# Nanobody design review: a Bacteroidota deaminase-type domain

## The target and its site

The target is a CMP/dCMP-type deaminase domain-containing protein from Bacteroidota, and the sequence here may be one domain of it. Enzymes of this family typically remove an amino group from cytosine-containing nucleotides. The structures and binding outcomes below are all computed; none is an experimental result.

Target: MDKHQRFLNAAFEISTTVLPVTKQGARLAALIVYKGKVLSVGTNRKKSHPFQNRYRKNDSAIYLHAETDAIKKALREKDDLSKCTLYIARARGSEKYGFNPGLARPCVGCMRAIVDFGIRKVFYTTNEIGVYEEL

The binder is a nanobody of 115 residues, numbered sequentially along the chain.

Starting binder: QVQLVESGGGLVQAGGSLRLSCAASGFTISEALVYWYRQAPGKEREWVAAIYPTGNTKEYADSVKGRFTISRDNAKNTVYLQMNSLKPEDTAVYYCYVLTEDSYWGQGTQVTVSA

Co-folded model of the target and the binder:
Amino acid sequence: MDKHQRFLNAAFEISTTVLPVTKQGARLAALIVYKGKVLSVGTNRKKSHPFQNRYRKNDSAIYLHAETDAIKKALREKDDLSKCTLYIARARGSEKYGFNPGLARPCVGCMRAIVDFGIRKVFYTTNEIGVYEEL
Amino acid sequence: QVQLVESGGGLVQAGGSLRLSCAASGFTISEALVYWYRQAPGKEREWVAAIYPTGNTKEYADSVKGRFTISRDNAKNTVYLQMNSLKPEDTAVYYCYVLTEDSYWGQGTQVTVSA
Repeated sequence: MDKHQRFLNAAFEISTTVLPVTKQGARLAALIVYKGKVLSVGTNRKKSHPFQNRYRKNDSAIYLHAETDAIKKALREKDDLSKCTLYIARARGSEKYGFNPGLARPCVGCMRAIVDFGIRKVFYTTNEIGVYEEL
Repeated sequence: QVQLVESGGGLVQAGGSLRLSCAASGFTISEALVYWYRQAPGKEREWVAAIYPTGNTKEYADSVKGRFTISRDNAKNTVYLQMNSLKPEDTAVYYCYVLTEDSYWGQGTQVTVSA
């Protein structure tokens, strides 16, 4: 199994433990990795946060996204994220009926944060099992 | 072979304390991100606490903040969850989850808090 798929599998596993922010909301997790070590894990959260407000795509998008949560937490561990890799996973389904991967492409607001902090390697799950994309 | 073993669970009266341990073998826990989760019967698994690789960054769910403390002892290759002021709603199986290049779950330890 390639290195990126291993990190995406770990992110996917975490995403299955995330309660959706809204009834139709996604279960998302993001990892920031530096030299093979996971610096941080972010999940989508119900709570608004000043960091997310800076990168939100519109005024009603006030919930903290997994990517921006992961970046915020990684900055507590390391002050330069430019050599880090970001992995984003989405889980669809439930514990009762089983989980499958979903498309986890970053939104426009999260893309701005990724660029601002210099993160050049980004991988995310798709709707197809075992298939990921690079930005 | 990687193994995680939780211990320290049991039956305790409300207001009491327990200390859970998550002992790792087959890898070094000092560079890992470690989570505690819990799961009550019929409910989804709930995140409880995290300790980050430096050990200086820790996070807690709102429901346990101020009562629970996560810590790491690198010499013993072990992560702890100190649980104070326990409430009946803290009753659950508690799991440690360790993230390095791969992810690992422990087998769980039962905590039961009686009124």

The site on the target combines a strand surface with neighboring helices. The strands supply K37, V38, L39, S40 and V41, a mostly nonpolar strip with a lysine at one end. One helical stretch offers R6, F7, A10, E13 and I14; another offers K73, R76 and E77. Charge of both signs therefore lies close to greasy surface.

In the starting model, CDR1 and CDR2 of the binder cover the strands and the K73–E77 helix, while CDR3 reaches the R6–I14 helix. Binder residue E59 pairs with the target's K73 and R76, T54 hydrogen-bonds to E77, and L99 sits against I14 and V38.

## The strand strip and the R6 corner

P53I changes a CDR2 residue facing the target's strands. The variant is more likely to bind, by the model, and becomes the template. P53 lies only loosely near the target's V38, L39 and E77, whereas I53 settles against K37 and L39. A plausible reason is that the larger nonpolar side chain covers more of the strand surface.

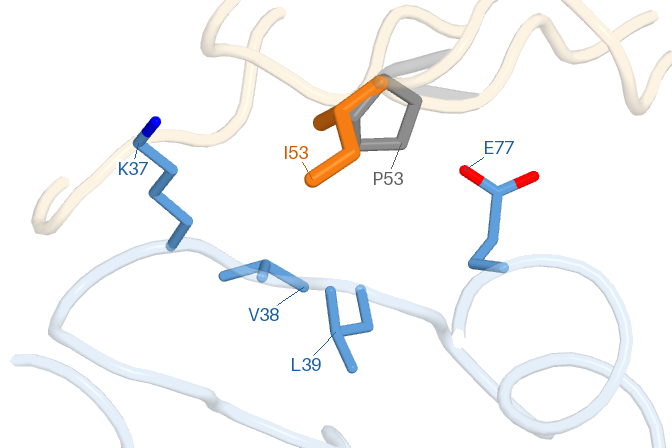
P53I in CDR2, with the old side chain in gray, the new one in orange and the target's K37, V38, L39 and E77 in blue. In every panel, a dashed line is a polar contact in that particular model; only those that persist from model to model count as bonds in the text.

L33S shortens a CDR1 side chain over the same strands. This swap is expected to reduce affinity, so the template keeps L33. The leucine rests on the target's S40 and V41; the serine has just a loose approach to V38. Contacts from binder residues E31 to K37 and from T57 to R76 also disappear, as does the E59 salt bridge with R76. The likely cause is that a small polar side chain gives up nonpolar cover.

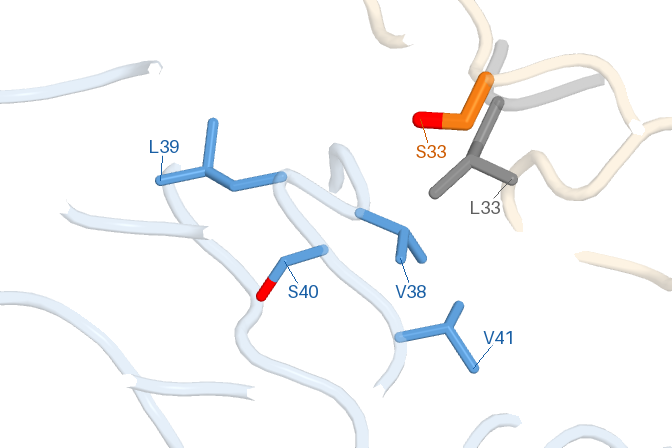
L33S in CDR1, shown with the target's V38, L39, S40 and V41.

D102N removes a negative charge from CDR3 where it meets the target's first helix. Predicted binding is essentially unchanged, and the template stays as it is. D102 forms a salt bridge with the target's R6, while N102 is merely nearby. A hydrogen bond from the binder's Q39 to the target's E95 is lost too. The R6 pairing seems to contribute little here, though the model offers no contact that clearly makes up for it.

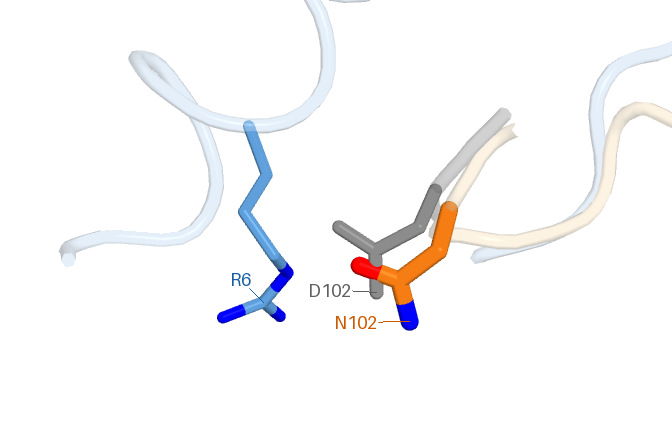
D102N in CDR3, shown with the target's R6.

Y35R puts a long, positively charged side chain in CDR1, beside the strands. By the model, this variant is far more likely to bind, and it replaces the template. Both the tyrosine and the arginine lie against the target's V41, so the direct contact hardly differs. Elsewhere, the binder's Y52 gains contact with L39, Y97 gains a hydrogen bond to E13, and E44 now touches E95; against that, E59 loses its salt bridge with R76 and Y37 its hydrogen bond to T17. The contacts do not settle why the predicted gain is so large.

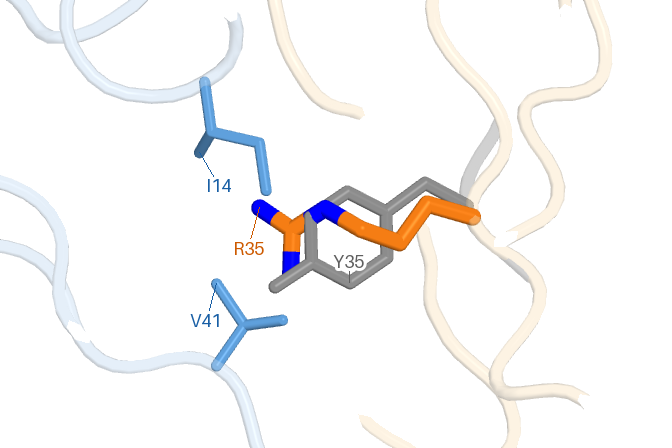
Y35R in CDR1, shown with the target's I14 and V41.

## CDR2 along the E77 helix

T54Q lengthens a polar CDR2 side chain at the target's E77. The model expects no real change in affinity, and T54 stays in the template. The binder's backbone at this position keeps its hydrogen bond to E77 in both versions. The threonine side chain also bonds to E77, and the glutamine side chain bonds to the backbone of E77 instead. One polar contact appears to stand in for another.

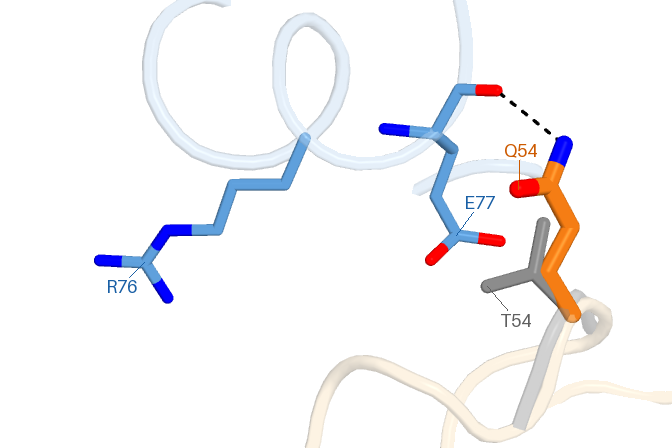
T54Q in CDR2, shown with the target's R76 and E77.

K58T replaces a charged CDR2 side chain with a shorter, neutral one. Predicted affinity holds level, and the template is kept. Neither K58 nor T58 has a lasting contact with the target, which fits the flat result. The one recorded shift is at a distance: the binder's E44 no longer rests against the target's E95.

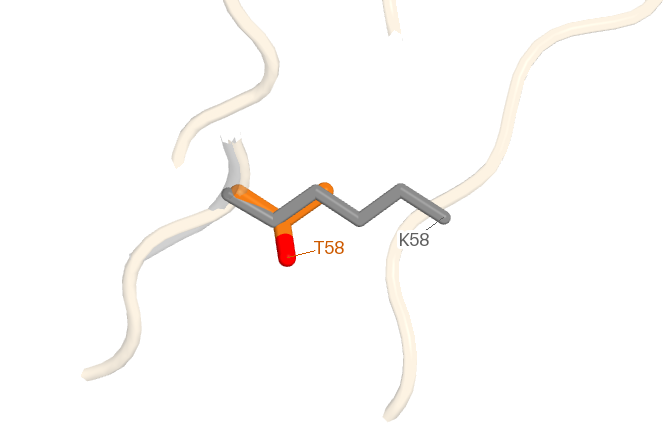
K58T in CDR2, where no target residue is close enough to be drawn.

I53F returns to the CDR2 position over the strands, now with an aromatic ring. The variant is far less likely to bind, by the model, and I53 is retained. On paper the two side chains touch the same target residues, K37 and L39. The binder's Y97 loses its hydrogen bond to E13, while L99 and E101 pick up contacts with L31 and R6. The listed contacts do not account for so large a drop; the ring's extra bulk may simply suit this spot poorly.

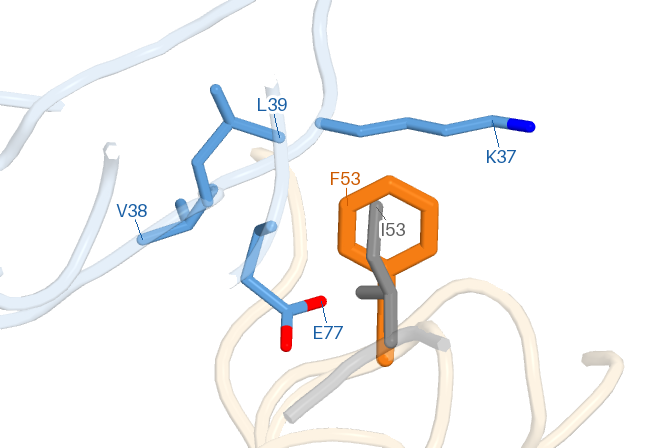
I53F in CDR2, shown with the target's K37, V38, L39 and E77.

## CDR3 at E13, and the strands again

Y97V trims a CDR3 aromatic residue to a small nonpolar one beside the target's first helix. Affinity is predicted to stay about where it was, and the template does not change. Y97 hydrogen-bonds to the target's E13 and lies against I14; V97 keeps neither contact, although the binder's E101 now touches R6. That hydrogen bond is therefore unlikely to be essential in the model, which also makes its loss a weak explanation for the result with F53.

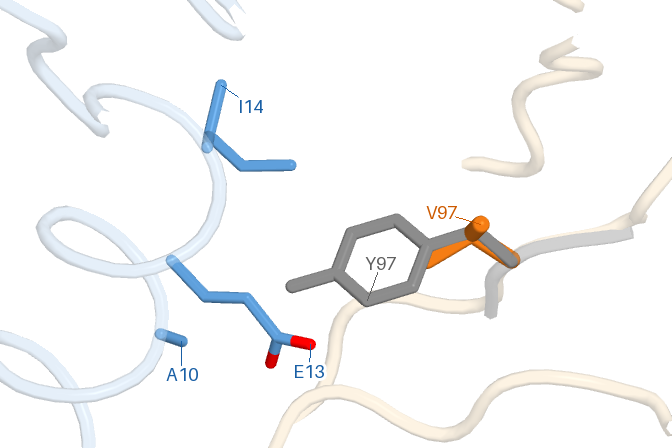
Y97V in CDR3, shown with the target's A10, E13 and I14.

I53K places a positive charge in CDR2 above the strands. It is expected to reduce affinity greatly, and I53 remains in the template. The isoleucine covers the target's K37 and L39; the lysine leaves both and only comes near E77. New salt bridges form elsewhere, from the binder's E31 to K37 and from D62 to K47, yet the prediction is still poor. The probable problem is the loss of nonpolar contact, with a second positive charge brought into the neighborhood of K37.

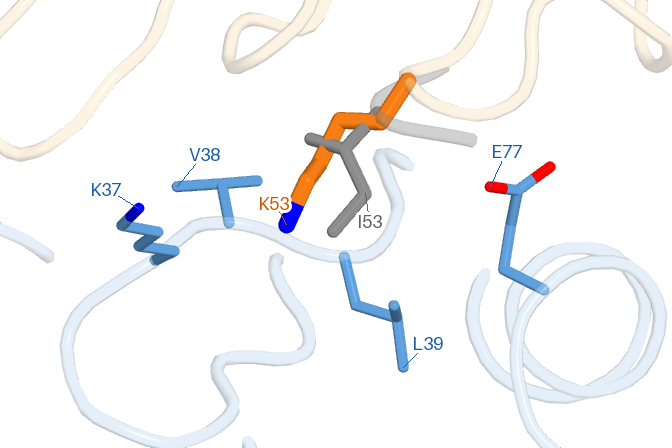
I53K in CDR2, shown with the target's K37, V38, L39 and E77.

L33F enlarges the CDR1 side chain over the strands. The model rates this variant less likely to bind, and L33 carries on in the template. F33 touches more of the target than the leucine does, adding V38 and L39 to S40 and V41, and the binder's E59 regains a salt bridge with R76. More contacts do not mean better predicted binding here. The contacts give no clear reason, though a poor fit for the bulkier ring is possible.

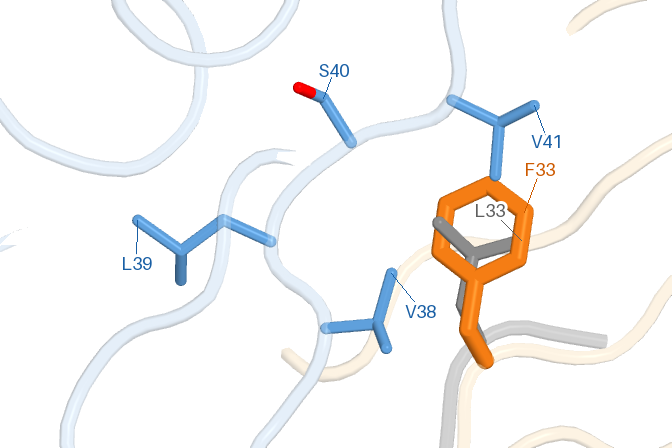
L33F in CDR1, shown with the target's V38, L39, S40 and V41.

## The K73 contact and the middle of the strands

E59I exchanges a negatively charged CDR2 residue for a nonpolar one. A large loss of affinity is predicted, and E59 stays. In the template, E59 lies against the target's K73 and forms a salt bridge with it. With I59 the model does not arrive at a dependable arrangement of the two proteins, so there are no new contacts to compare. Isoleucine cannot pair with a lysine's charge, which is the likeliest reason.

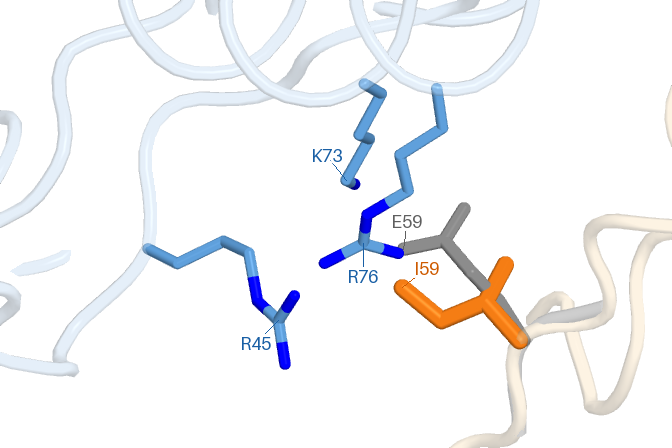
E59I in CDR2, with the variant laid onto the earlier design's pose and the target's K73, R76 and R45 shown.

L33N tests a polar amide at the CDR1 position over the strands. The variant is much less likely to bind, by the model, and the template holds. The template's leucine rests on the target's S40 and V41, but no trustworthy placement emerges for the asparagine version. As with S33, a polar side chain probably replaces nonpolar cover poorly at this point.

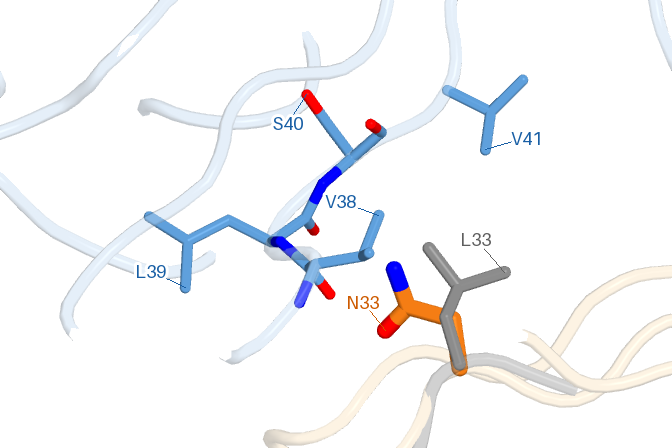
L33N in CDR1, with the variant laid onto the earlier design's pose and the target's V38, L39, S40 and V41 shown.

Y52W trades one CDR2 aromatic for a larger one between the strands and the K73–E77 helix. It is expected to reduce affinity by a wide margin, so Y52 is kept. The tyrosine reaches the target's L39, S40, K73 and E77, while the tryptophan holds on to K73 and E77 alone. The binder also loses the T54 backbone hydrogen bond to E77 and the T57 contact with R76. The wider ring system may be too large to keep this arrangement.

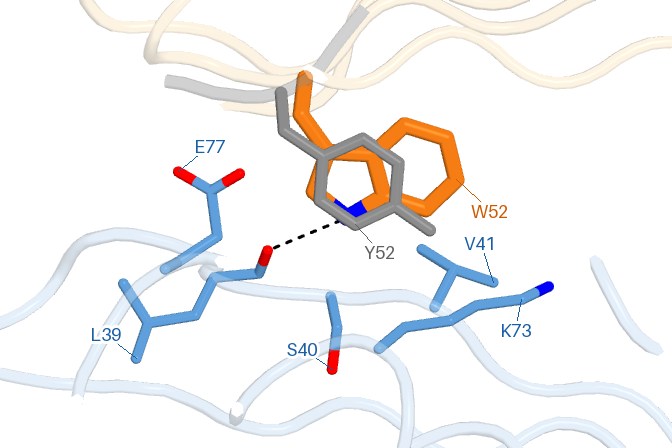
Y52W in CDR2, shown with the target's L39, S40, V41, K73 and E77.

## CDR3 on the first helix, and CDR2 at E77

Y97N puts a small polar side chain on CDR3 beside the target's E13 and I14. The variant is less likely to bind, by the model, and Y97 stays in the template. N97 loses both the hydrogen bond to E13 and the contact with I14, remaining only in the vicinity of E13. V97 loses the same two contacts without a predicted penalty, so the loss alone cannot be the explanation. Polarity next to the nonpolar I14 may be what counts against asparagine.

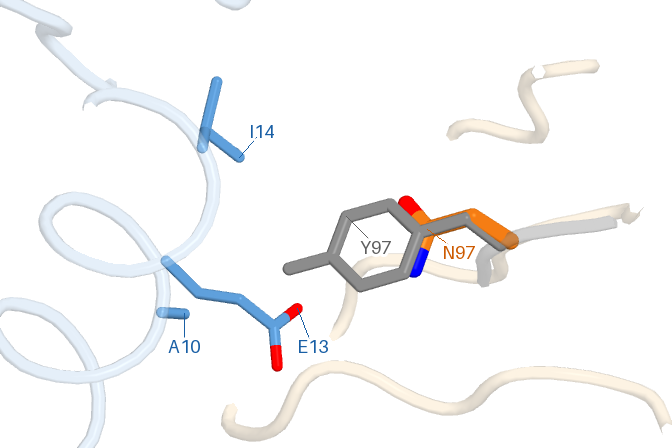
Y97N in CDR3, shown with the target's A10, E13 and I14.

E101R reverses the charge of a CDR3 residue near the target's R6. Affinity is expected to fall sharply, and the template keeps E101. The glutamate sits against the target's F7 and G36, whereas the arginine has only weak contact with R6, F7 and G36. The binder's R35 also comes away from V41, and Y52 from L39. Repulsion between two positive charges, the binder's R101 and the target's R6, is a reasonable inference.

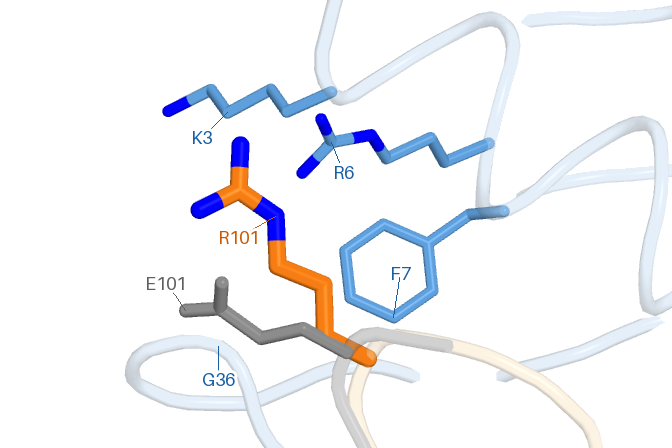
E101R in CDR3, shown with the target's K3, R6, F7 and G36.

Y52D replaces the CDR2 aromatic with a short acidic side chain. By the model this variant is far less likely to bind, and Y52 remains. D52 stays against the target's E77, where two negative charges now meet, and gives up L39, S40 and K73. Hydrogen bonds to the target from the backbone of T54 and from Y97 are lost as well. Charge repulsion at E77, together with the missing aromatic surface, probably explains much of the drop.

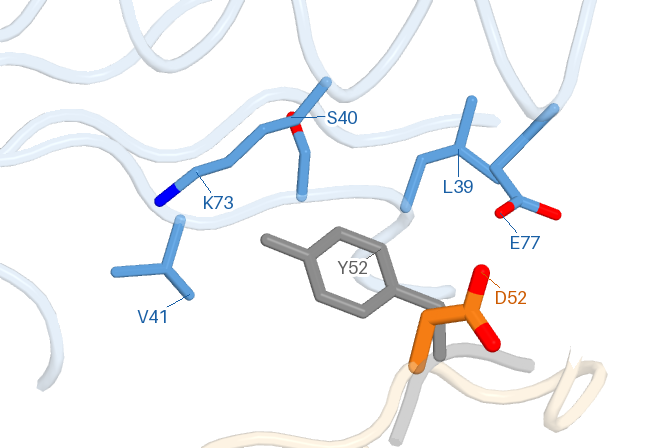
Y52D in CDR2, shown with the target's L39, S40, V41, K73 and E77.

## CDR3 between helix and strand

L99D introduces a negative charge in CDR3 where the target's I14 and V38 come together. A large reduction in affinity is predicted, and the template is unchanged. L99 lies against both of those nonpolar residues. For D99 the model reaches no reliable pose, which leaves its contacts unknown. A charged side chain is likely a poor match for such greasy surroundings.

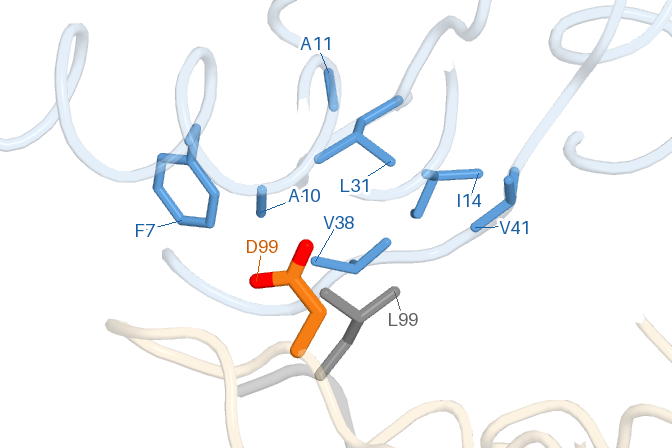
L99D in CDR3, with the variant laid onto the earlier design's pose and the target's I14, V38 and nearby nonpolar residues shown.

S103N adds size and an amide to CDR3 near the target's A10. The swap is expected to reduce affinity, and S103 is retained. The serine is only loosely near A10 and E13, while the asparagine makes firmer contact with A10, and the binder's D62 gains a salt bridge with K47. Both changes look favorable on paper, so the contacts leave the predicted loss unexplained.

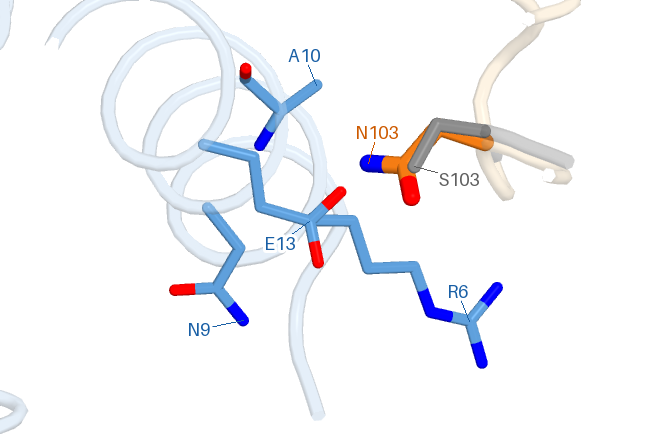
S103N in CDR3, shown with the target's R6, N9, A10 and E13.

## The best design

The best design is the template carrying P53I + Y35R. It is far more likely to bind than the starting binder, by the model, and its predicted interface is a confident one.

Final binder: QVQLVESGGGLVQAGGSLRLSCAASGFTISEALVRWYRQAPGKEREWVAAIYITGNTKEYADSVKGRFTISRDNAKNTVYLQMNSLKPEDTAVYYCYVLTEDSYWGQGTQVTVSA

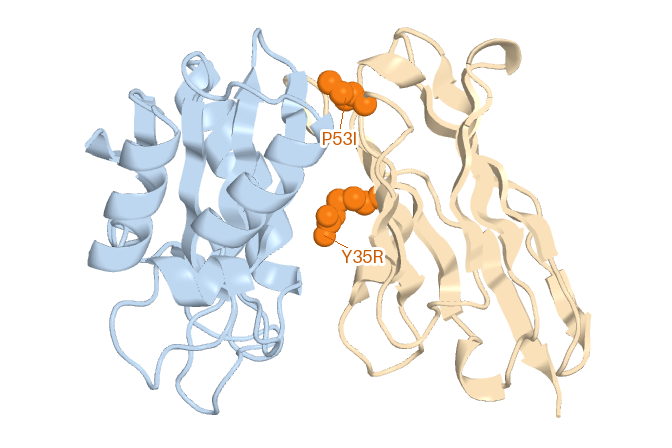
The whole final complex, with the target in pale blue, the binder in pale orange and the side chains that differ from the start as orange spheres.

## What this target wants from a binder

The predictions favor nonpolar side chains of moderate size over the strand strip. At position 53, isoleucine does better than proline, phenylalanine or lysine against the target's K37 and L39. At position 33, leucine over S40 and V41 is preferred to serine, asparagine and phenylalanine. Position 99 appears to need a nonpolar residue between I14 and V38, although aspartate is the only alternative tried.

Around the K73–E77 helix, the model favors tyrosine at 52, which bridges strand and helix; both a larger aromatic and an acid are predicted to cost a great deal. A negative charge at 59 suits K73. Position 54 accepts either threonine or glutamine, each keeping hydrogen bonds to E77.

On the first helix, position 101 should not carry a positive charge near R6. Position 97 tolerates tyrosine or valine but not asparagine, so its hydrogen bond to E13 looks optional. The charge at 102 also seems dispensable, as does the lysine at 58, while serine is preferred to asparagine at 103. Arginine at 35 brings the largest predicted gain, for reasons the contacts do not reveal.

What to avoid, then, is polar or charged side chains over the nonpolar strip, charges that match their target neighbors, and added bulk on the strength of extra contacts alone. F33 and N103 both gain contact and still fare worse in the model. The binder's E31, Y37, E44 and W105 also touch the target but were never varied, so their importance remains open.